The target is a DUF3124 domain-containing protein from Flavobacteriales, or possibly one domain of it.

Target sequence: MKYLLLFLASSLLLFGCENKVPNQETKITVKNHAVESLSGKSAKQKLTKKVYVPVYSNIYQSTRNDRTSLTSTLSIHNTSETDTLFITRIDYFDTQGKLVKKYLENPIYVNTFETIEYVVDEKDDSGGSGANFVVEWYGSEKLNPLFQAVMIGGLGSKSFSFTTEGVYFE

Starting binder: MYRIIVLVVGTSLVFEFDVELSKGKNTFKLEDEVDGQKFFISATAEKDDDDDDFEVTASVEDDDDDDYKAYGFAQPIQ

Modelled complex:
């Protein structure tokens, strides 16, 4: 019976009524407020959106043979006062376009005006001088989140920082 | 009124539908077709007396008997 998954997706109260008892359909457990079939209505189909965020785990300095390692921070800002931002994918690619790391196994959400961050430590030089994050996200049509990377490094006794902005690409 | 949002893991698909929700348990089942593939969406939104928000659980299956991991959310609208 494939419908077992449909009624028992949660480990909470949704499962408690039924368990592995093979049954005839026991309407009497009454799924509270009656199961509503939205017959004649279909869901609206939507697609997630993608953003490319340039990232640098190192940069060239005085010569093509010299590089400075950086700490890089991916910064995802929900700019909405009212709407939740959903993130379904955060993938890190190196300069050659090879996948280095997938940060999410499951979707996450970002509350109104919340920022989330992912840090690539200075010691992690795997990205190179032309890495990126690909962020896949979803939200209401008016939602316009801000995706940035912030890099910081040192050169002798001086420190410096810079940012990049995400670019939509579908 | 609430908008139920179902995110289908491993795909770019999102299903939305607008429903009225009552305290307690609300279960919805829908069918939809995407590019000739039929999907069966089930979502349960539940709110106890002590909670401020509905919690949603969701499952998605297609007509080839593939199961998809799915995440559901409910947002108030209007």
């Amino acid at each position: 019976m494939k419908y077992l998954l449909l009624f028992l997706a949660s480990s909470l109260l949704l499962f408690g009524c039924e368990n592995k008892v093979p049954n005839q359909e026991t309407k009497i457990t009454v799924k509270n407020h009656a199961v509503e079939s939205l017959s004649g209505k279909s869901a609206k189909q939507k697609l997630t959106k993608k953003v490319y965020v340039p990232v640098y785990s190192n940069i060239y300095q005085s010569t093509r043979n010299d590089r400075t390692s950086l700490t890089s921070t991916l910064s995802i800002h929900n700019t909405s006062e009212t709407d939740t931002l959903f993130i379904t994918r955060i993938d890190y690619f190196d300069t050659q376009g090879k996948l280095v790391k997938k940060y999410l196994e499951n979707p996450i959400y970002v509350n109104t005006f919340e920022t989330i961050e992912y840090v690539v430590d200075e010691k992690d030089d795997s990205g190179g001088s032309g890495a990126n994050f690909v962020v896949e996200w979803y939200g209401s049509e008016k939602l316009n989140p801000l995706f940035q990377a912030v890099m910081i490094g040192g050169l002798g006794s001086k420190s410096f920082s810079f940012t990049t902005e995400g670019v939509y690409f579908e | 009124m609430y908008r139920i949002i179902v995110l289908v893991v491993g795909t770019s698909l999102v299903f939305e539908f607008d429903v009225e929700l009552s305290k307690g348990k609300n279960t919805f089942k829908l069918e939809d077709e995407v590019d000739g593939q039929k999907f069966f969406i089930s979502a349960t939104a539940e709110k106890d007396d002590d909670d401020d928000d509905f919690e949603v659980t969701a499952s998605v299956e297609d007509d080839d008997d593939d199961d998809y991991k799915a995440y559901g959310f409910a947002q108030p609208i209007q």

All structures and binding changes here come from a computational model assessing predicted interfaces, and none is measured.

The first candidate mutates the binder's Asp32 to Ser, Asp65 to Gly and Gln75 to Glu. Asp32 hydrogen-bonds to target Gln45 and rests against it, Gln75 grazes target Asp83 and Thr84, and Asp65 has no steady partner. In this variant, predicted recognition of the target is better, and it becomes the template. The binder shifts, and both Ser32 and the backbone of its neighbor Glu31 hydrogen-bond to the target's Ala43 backbone, while binder Glu33 loses a bond to Gln45. The small serine may let the two main chains approach more closely.

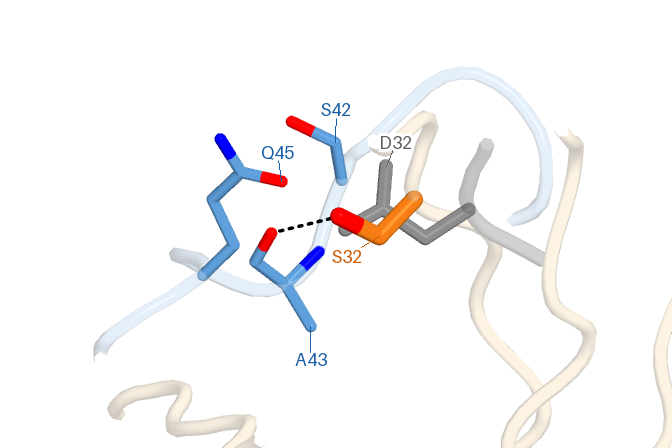
Asp32 to Ser near target Ser42, Ala43 and Gln45, with the old side chain gray, the new one orange and target residues blue. Dashes in these pictures mark polar contacts in a single prediction; some don't hold up in repeat predictions, and the text doesn't count them.

Next come Val14 to Leu, Glu16 to Phe and Ser32 to His. Val14 and Glu16, in the binder's second strand, pair backbones with target Lys46 and Lys44, and both touch target Tyr138; Ser32 holds target Ala43. Due to these mutations, the modelled interaction is badly undermined, and the template stands. No reliable pose emerges. Three larger side chains may crowd the strand pairing, though I cannot separate their effects.

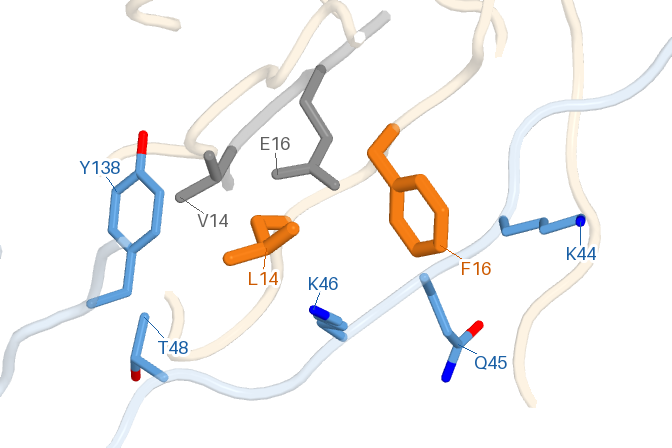
Val14 to Leu and Glu16 to Phe, with target Lys44, Gln45, Lys46, Thr48 and Tyr138.

Another candidate takes Phe15 to Tyr, Glu16 to Ala, Lys29 to Arg and Glu75 to Pro. Phe15 lies on target Ala43 and Gln45, Glu16 hydrogen-bonds to target Tyr138, and Lys29 and Glu75 brush target Leu38 and Thr84, respectively. It would seem that these mutations leave predicted affinity far lower, so none is kept. The binder cannot be placed with confidence. Proline lacks a backbone NH and could disrupt its strand, but it is only one suspect.

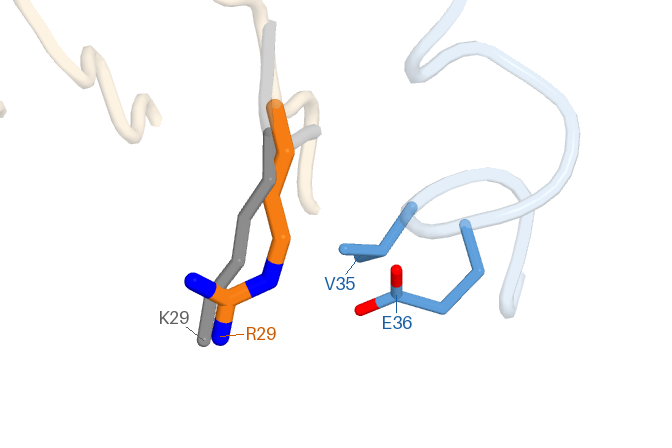
Lys29 to Arg, overlaid on the template's pose, near target Val35 and Glu36.

The template then receives Thr11 to Asn, Leu13 to Glu, Val14 to Leu and Phe17 to Met. On the target, Thr11 skims Glu136, Leu13 skims Lys46 and Leu47, Val14 packs against Lys46 and Tyr138, and Phe17 covers Ala43. Introducing these mutations sharply lowers the computed affinity, and they are dropped. Again there is no trustworthy pose. Valine's beta-branched side chain favors strands, so losing it may loosen this stretch.

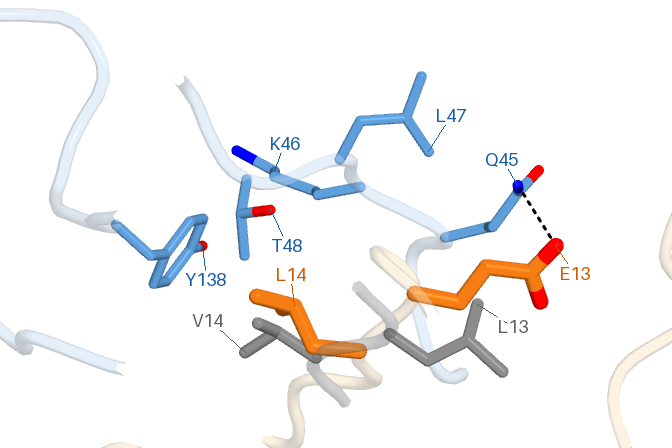
Val14 to Leu and Leu13 to Glu beside target Gln45 to Thr48 and Tyr138.

Now Glu31 goes to Asp, Tyr71 to Glu and Glu75 to Ala. Glu31 pairs backbones with target Ala43, Tyr71 rests on target Pro107, and Glu75 just reaches target Thr84. Predicted affinity following these mutations turns out lower, leaving the template in place. Asp31 adds a hydrogen bond to target Ser42 and Ala75 meets target Tyr109, but Glu71 only grazes target Glu105, and binder Leu7 slides off target Phe86, Pro107 and Tyr138. That lost hydrophobic packing probably outweighs the gains.

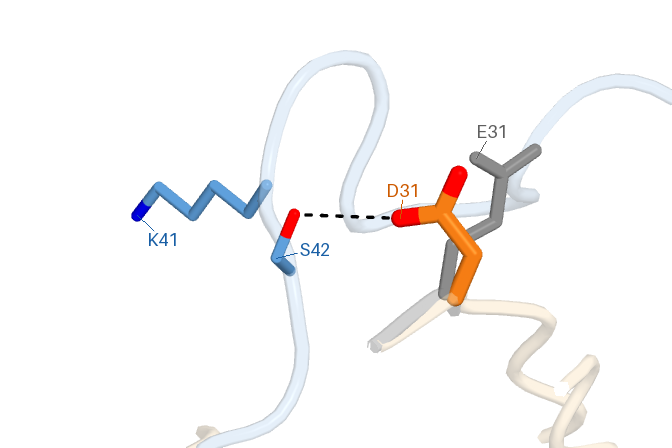
Glu31 to Asp near target Lys41 and Ser42, with the old binder superposed on the new pose.

The following candidate carries Leu7 to Phe, Val9 to Glu, Lys23 to Val and Phe28 to Tyr. On the target, Leu7 packs against Phe86, Pro107 and Tyr138, Val9 touches Pro107 and Phe28 grazes Val35; Lys23 has no lasting contact. In this variant, recognition is predicted to be better, making it the new template. Phe7 keeps leucine's partners and adds target Thr48 and Thr88, while Tyr28 settles on target Leu38; Glu9 and Val23 make only glancing contacts. The broader ring at position 7 plausibly covers this partly aromatic patch more fully.

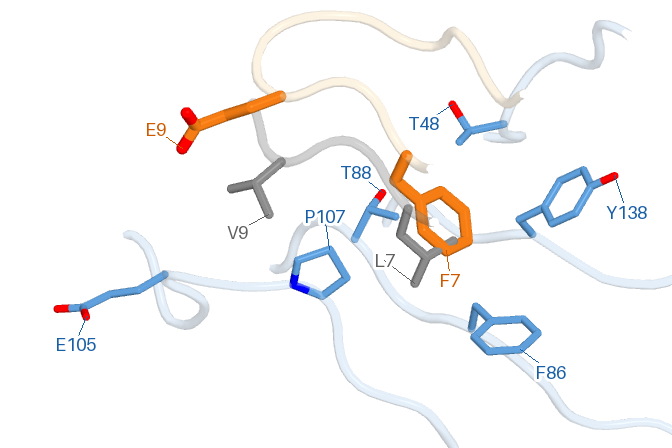
Leu7 to Phe and Val9 to Glu, with target Thr48, Phe86, Thr88, Glu105, Pro107 and Tyr138.

Ile5 to Thr, Tyr71 to Asn and Phe73 to Tyr follow. Ile5 packs against target Phe86 and Tyr138, Tyr71 engages target Asn106 and Pro107, and Phe73 spans target Phe86 and Pro107 to Tyr109. Due to these mutations, the predicted interaction is severely undermined, and they are discarded. Thr5 loses Phe86, Asn71 still hydrogen-bonds to Asn106 but no longer packs on it, and Tyr73 retains only Phe86 and Tyr109. This largely nonpolar surface appears ill suited to more polar partners.

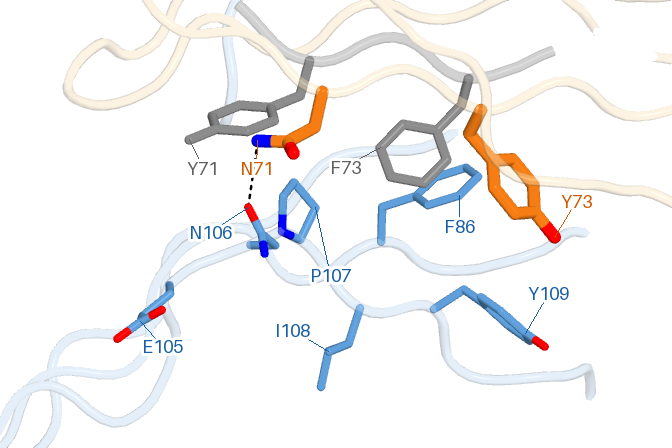
Phe73 to Tyr and Tyr71 to Asn, with target Phe86 and Glu105 to Tyr109.

In the binder's third strand, Asn26 goes to Ser, Thr27 to Val and Ser32 to Asp. Asn26 has no steady contact, Thr27 touches target Val35 and pairs with target Glu36, and Ser32 binds target Ala43. These mutations seem to leave computed affinity lower, so the template stays. Val27 gains a backbone bond to target Ala34, but neither Asp32 nor binder Glu31 now bonds to Ala43. This fits the idea that serine helps the main chains meet there.

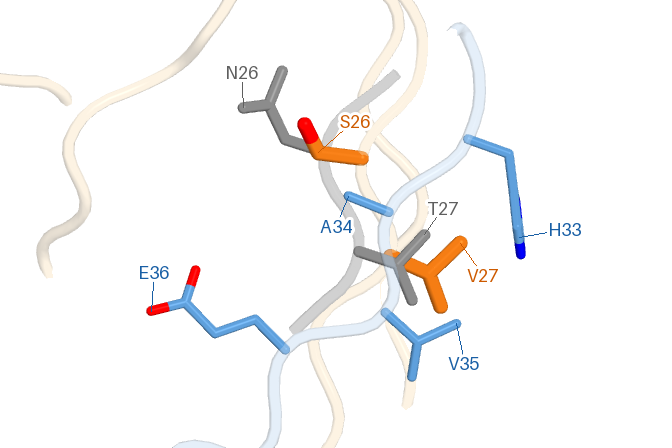
Thr27 to Val and Asn26 to Ser along target His33 to Glu36.

Next are Val14 to Trp, Glu16 to Met and Ser22 to Asn. Val14 and Glu16 both touch target Lys46 and Tyr138, while Ser22 brushes target His33. Introducing these mutations greatly lowers predicted affinity, and none is carried forward. No convincing complex forms. Tryptophan may be too bulky for the space valine occupies, although its effect is not isolated.

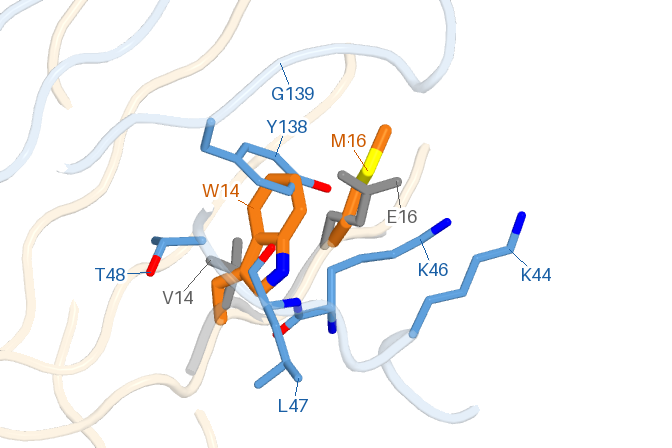
Val14 to Trp and Glu16 to Met, overlaid on the template's pose, near target Lys44, Lys46 and Tyr138.

A further candidate combines Leu13 to Pro, Thr27 to Ile, Leu30 to Val and Ser59 to Ala. On the target, Leu13 grazes Lys46 and Leu47, Thr27 holds Val35 and Glu36, and Leu30 lies across Leu38, Ser42 and Ala43; Ser59 has no regular partner. Modelled affinity turns out much lower, and the template is retained. Pro13 touches target Gln45, but Ile27 loses the backbone bond to Glu36 and Val30 no longer reaches Ser42. Weaker pairing, perhaps with a strand distorted by proline, could account for this.

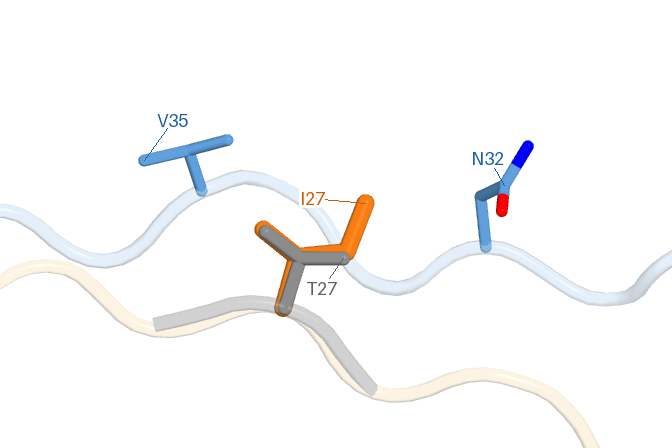
Thr27 to Ile near target Asn32 and Val35, with the old binder superposed on the new pose.

Then come Ile5 to Leu, Glu16 to Val and Glu31 to Asp. Ile5 sits on target Phe86 and Tyr138, Glu16 contacts target Lys44, Lys46 and Tyr138, and Glu31 pairs with target Ala43. In this variant, predicted recognition is essentially intact, and the template stays as it is. Leu5 keeps the same packing, and Val16 and Asp31 keep their backbone bonds. Val16 gives up the side-chain contacts with Lys46 and Tyr138, so those look dispensable, at least with a strand-favoring replacement.

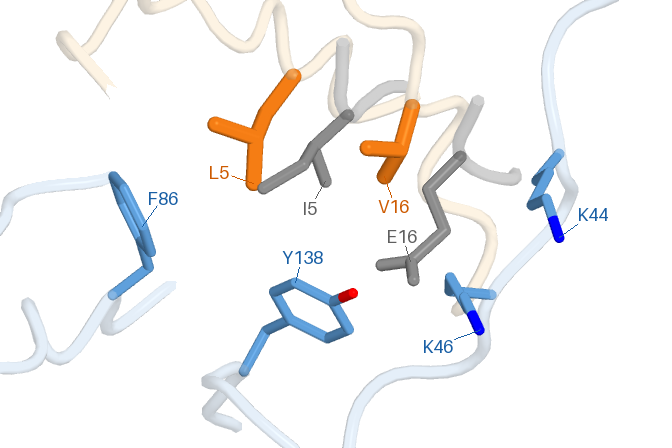
Glu16 to Val and Ile5 to Leu, with target Lys44, Lys46, Phe86 and Tyr138.

The next mutations are Arg3 to Leu, Tyr28 to Lys and Lys47 to Arg. Only Tyr28 has a steady contact, with target Leu38. Due to these mutations, the modelled interaction is reinforced, and this becomes the template. Lys28 forms a salt bridge with target Glu36, while Leu3 and Arg47 remain without partners. Binder Lys29 and Asp18 gain backbone bonds to target Leu38 and Lys41, respectively, and binder Glu75 packs on target Phe86. The charge pair is the likeliest contributor, perhaps by steadying the adjoining strands.

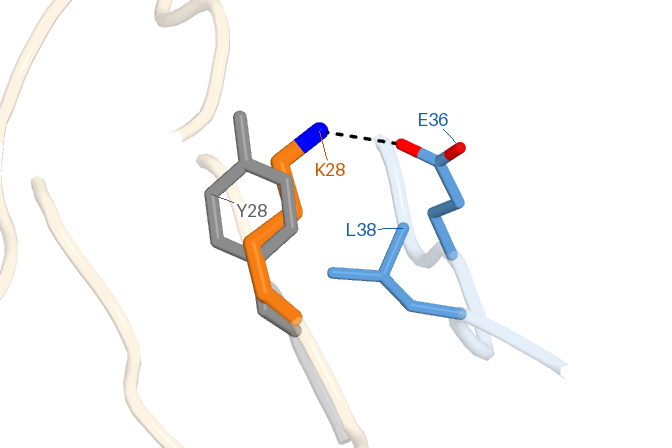
Tyr28 to Lys beside target Glu36 and Leu38.

In the binder's loops, Glu9 goes to Thr, Ser12 to Asn and Asp49 to Ser. Glu9 skims target Glu105, Ser12 bonds backbone to backbone with target Thr48, and Asp49 has no steady contact. It would seem that predicted affinity stays about where it was, so the template is unchanged. Asn12 preserves the backbone bond, and neither Thr9 nor Ser49 holds the target. These side chains probably contribute little directly.

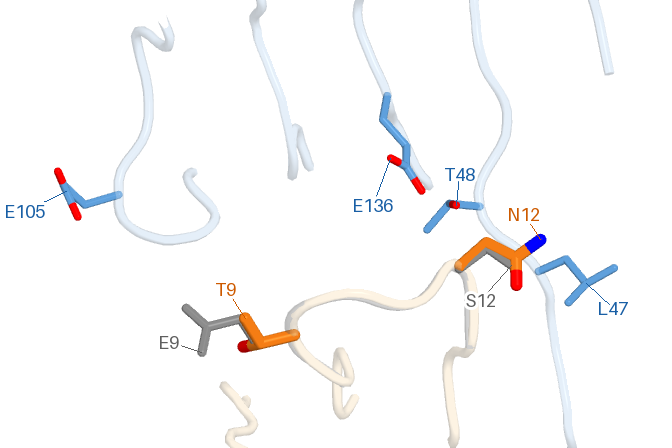
Ser12 to Asn and Glu9 to Thr, with target Leu47, Thr48, Glu105 and Glu136.

Another candidate has Phe7 to Gln, Ser12 to Asp, Phe17 to Ala and Val23 to Ile. On the target, Phe7 covers Thr48, Phe86, Thr88 and Tyr138, Ser12 pairs with Thr48 and Phe17 rests on Ala43; Val23 has no stable partner. Introducing these mutations lowers expected affinity steeply, and they are set aside. The pose becomes unreliable. Removing two rings presumably strips away hydrophobic packing, and Asp12 might also be repelled by target Glu136.

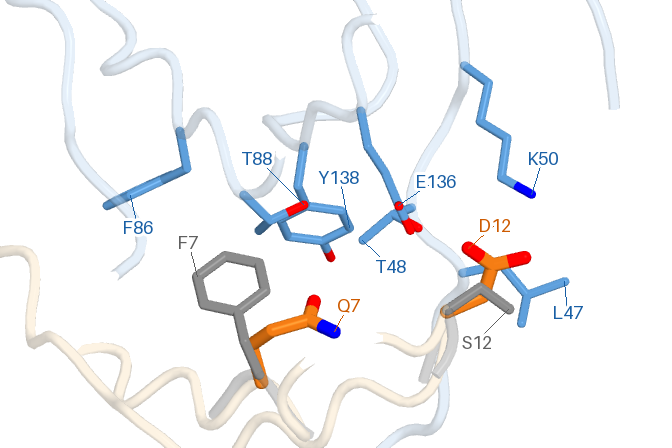
Phe7 to Gln and Ser12 to Asp, overlaid on the template's pose, near target Thr48, Phe86, Glu136 and Tyr138.

Ser12 to Tyr comes next, with Glu16 to Met, Lys29 to Val and Glu75 to Ser. Their respective target partners are Thr48; Lys44, Lys46 and Tyr138; Glu36 and Leu38; and Thr84 and Phe86. Predicted affinity following these mutations turns out far lower, and the template holds. With no dependable pose, contacts cannot explain the drop. Since asparagine is tolerated at position 12, tyrosine's bulk is one possibility.

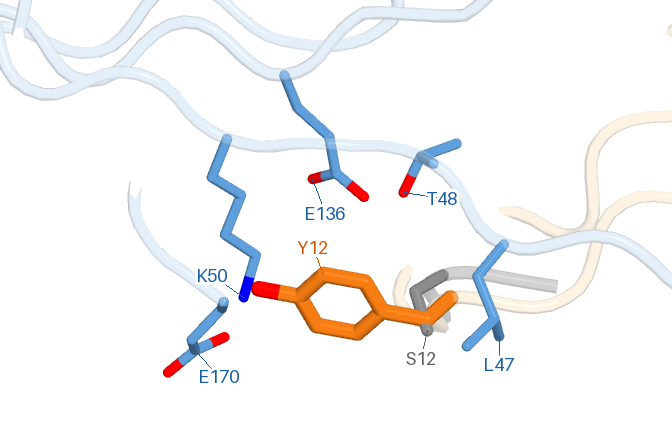
Ser12 to Tyr, overlaid on the template's pose, near target Leu47, Thr48, Lys50, Glu136 and Glu170.

Now Val14 goes to Leu, Glu46 to Trp and Tyr71 to Val. Val14 contacts target Lys46 and Tyr138, binder Glu46 forms a salt bridge with target Lys31, and Tyr71 engages target Asn106 and Pro107. In this variant, computed recognition is much poorer, and it is dropped. Leu14 keeps valine's contacts, so nothing there explains the decline. Trp46 forfeits the salt bridge, Val71 loses Asn106, and binder Ser32 and Glu33 release target Gln45. Those losses seem to outweigh a few new contacts elsewhere.

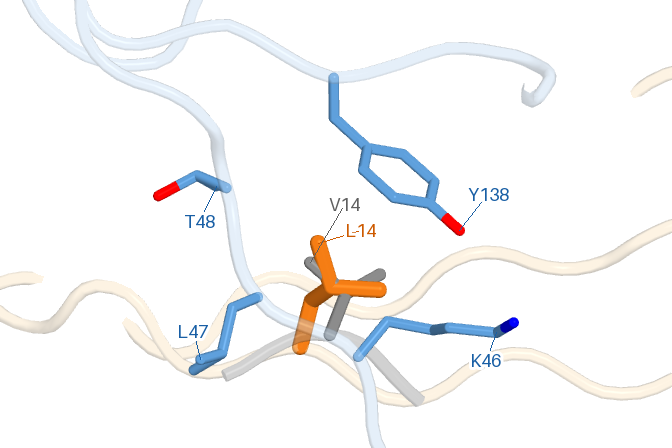
Val14 to Leu, with target Lys46, Leu47, Thr48 and Tyr138.

The template also receives Phe15 to Tyr, Lys29 to Arg and Glu75 to Gln. Phe15 packs against target Ala43 and Gln45, Lys29 pairs with target Glu36 and Leu38, and Glu75 holds target Thr84 and Phe86. Due to these mutations, the predicted interaction is undermined, so they are not kept. Tyr15 gains a hydrogen bond to Gln45, but binder Ser32 and Glu33 lose theirs. Arg29 loses the backbone pairing and Gln75 lets go of Thr84. The new hydroxyl may simply compete for Gln45 while other bonds loosen.

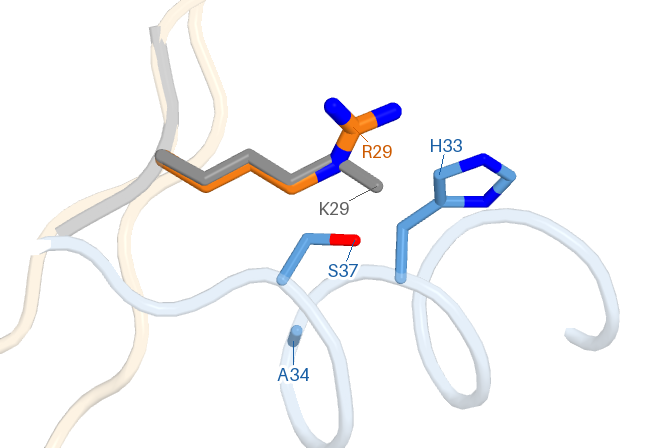
Lys29 to Arg near target His33, Ala34 and Ser37, with the old binder superposed on the new pose.

The best design is therefore the template that acquired Leu3, Lys28 and Arg47, on top of Ser32, Gly65 and Glu75 and then Phe7, Glu9 and Val23. It is predicted to bind far better than the starting binder, with a confidently modelled interface.

Final sequence: MYLIIVFVEGTSLVFEFDVELSVGKNTKKLESEVDGQKFFISATAERDDDDDDFEVTASVEDDDGDDYKAYGFAEPIQ

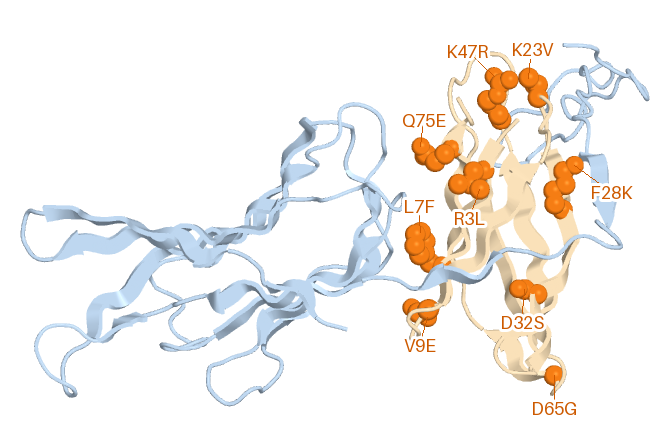
The final complex, with the target pale blue, the binder pale orange and side chains that differ from the start as orange spheres.

The predictions favor a binder that pairs backbones with two stretches of this target: binder positions 12, 14 and 16 with target Thr48, Lys46 and Lys44, and positions 25 to 31 with target residues from Asn32 to Ala43. Along these stretches they favor Val14, Phe15, Phe17, Thr27, Lys29, Leu30 and a small Ser32, with a modest, neutral side chain at 12. The target's patch around Phe86, Pro107 and Tyr138 appears to want hydrophobic cover: isoleucine or leucine at binder position 5, phenylalanine at 7 and 73, and tyrosine at 71, which also hydrogen-bonds to target Asn106. Charges are favored where they find partners, with binder Lys28 facing target Glu36, binder Glu46 and Asp48 facing target Lys31, and binder Glu75 bonding to target Thr84.

The predictions argue against proline in the strands, larger residues at position 14, polar replacements over the hydrophobic patch, and giving up Tyr71 or the salt bridges. Because the mutations come in groups, each single-position preference remains an inference.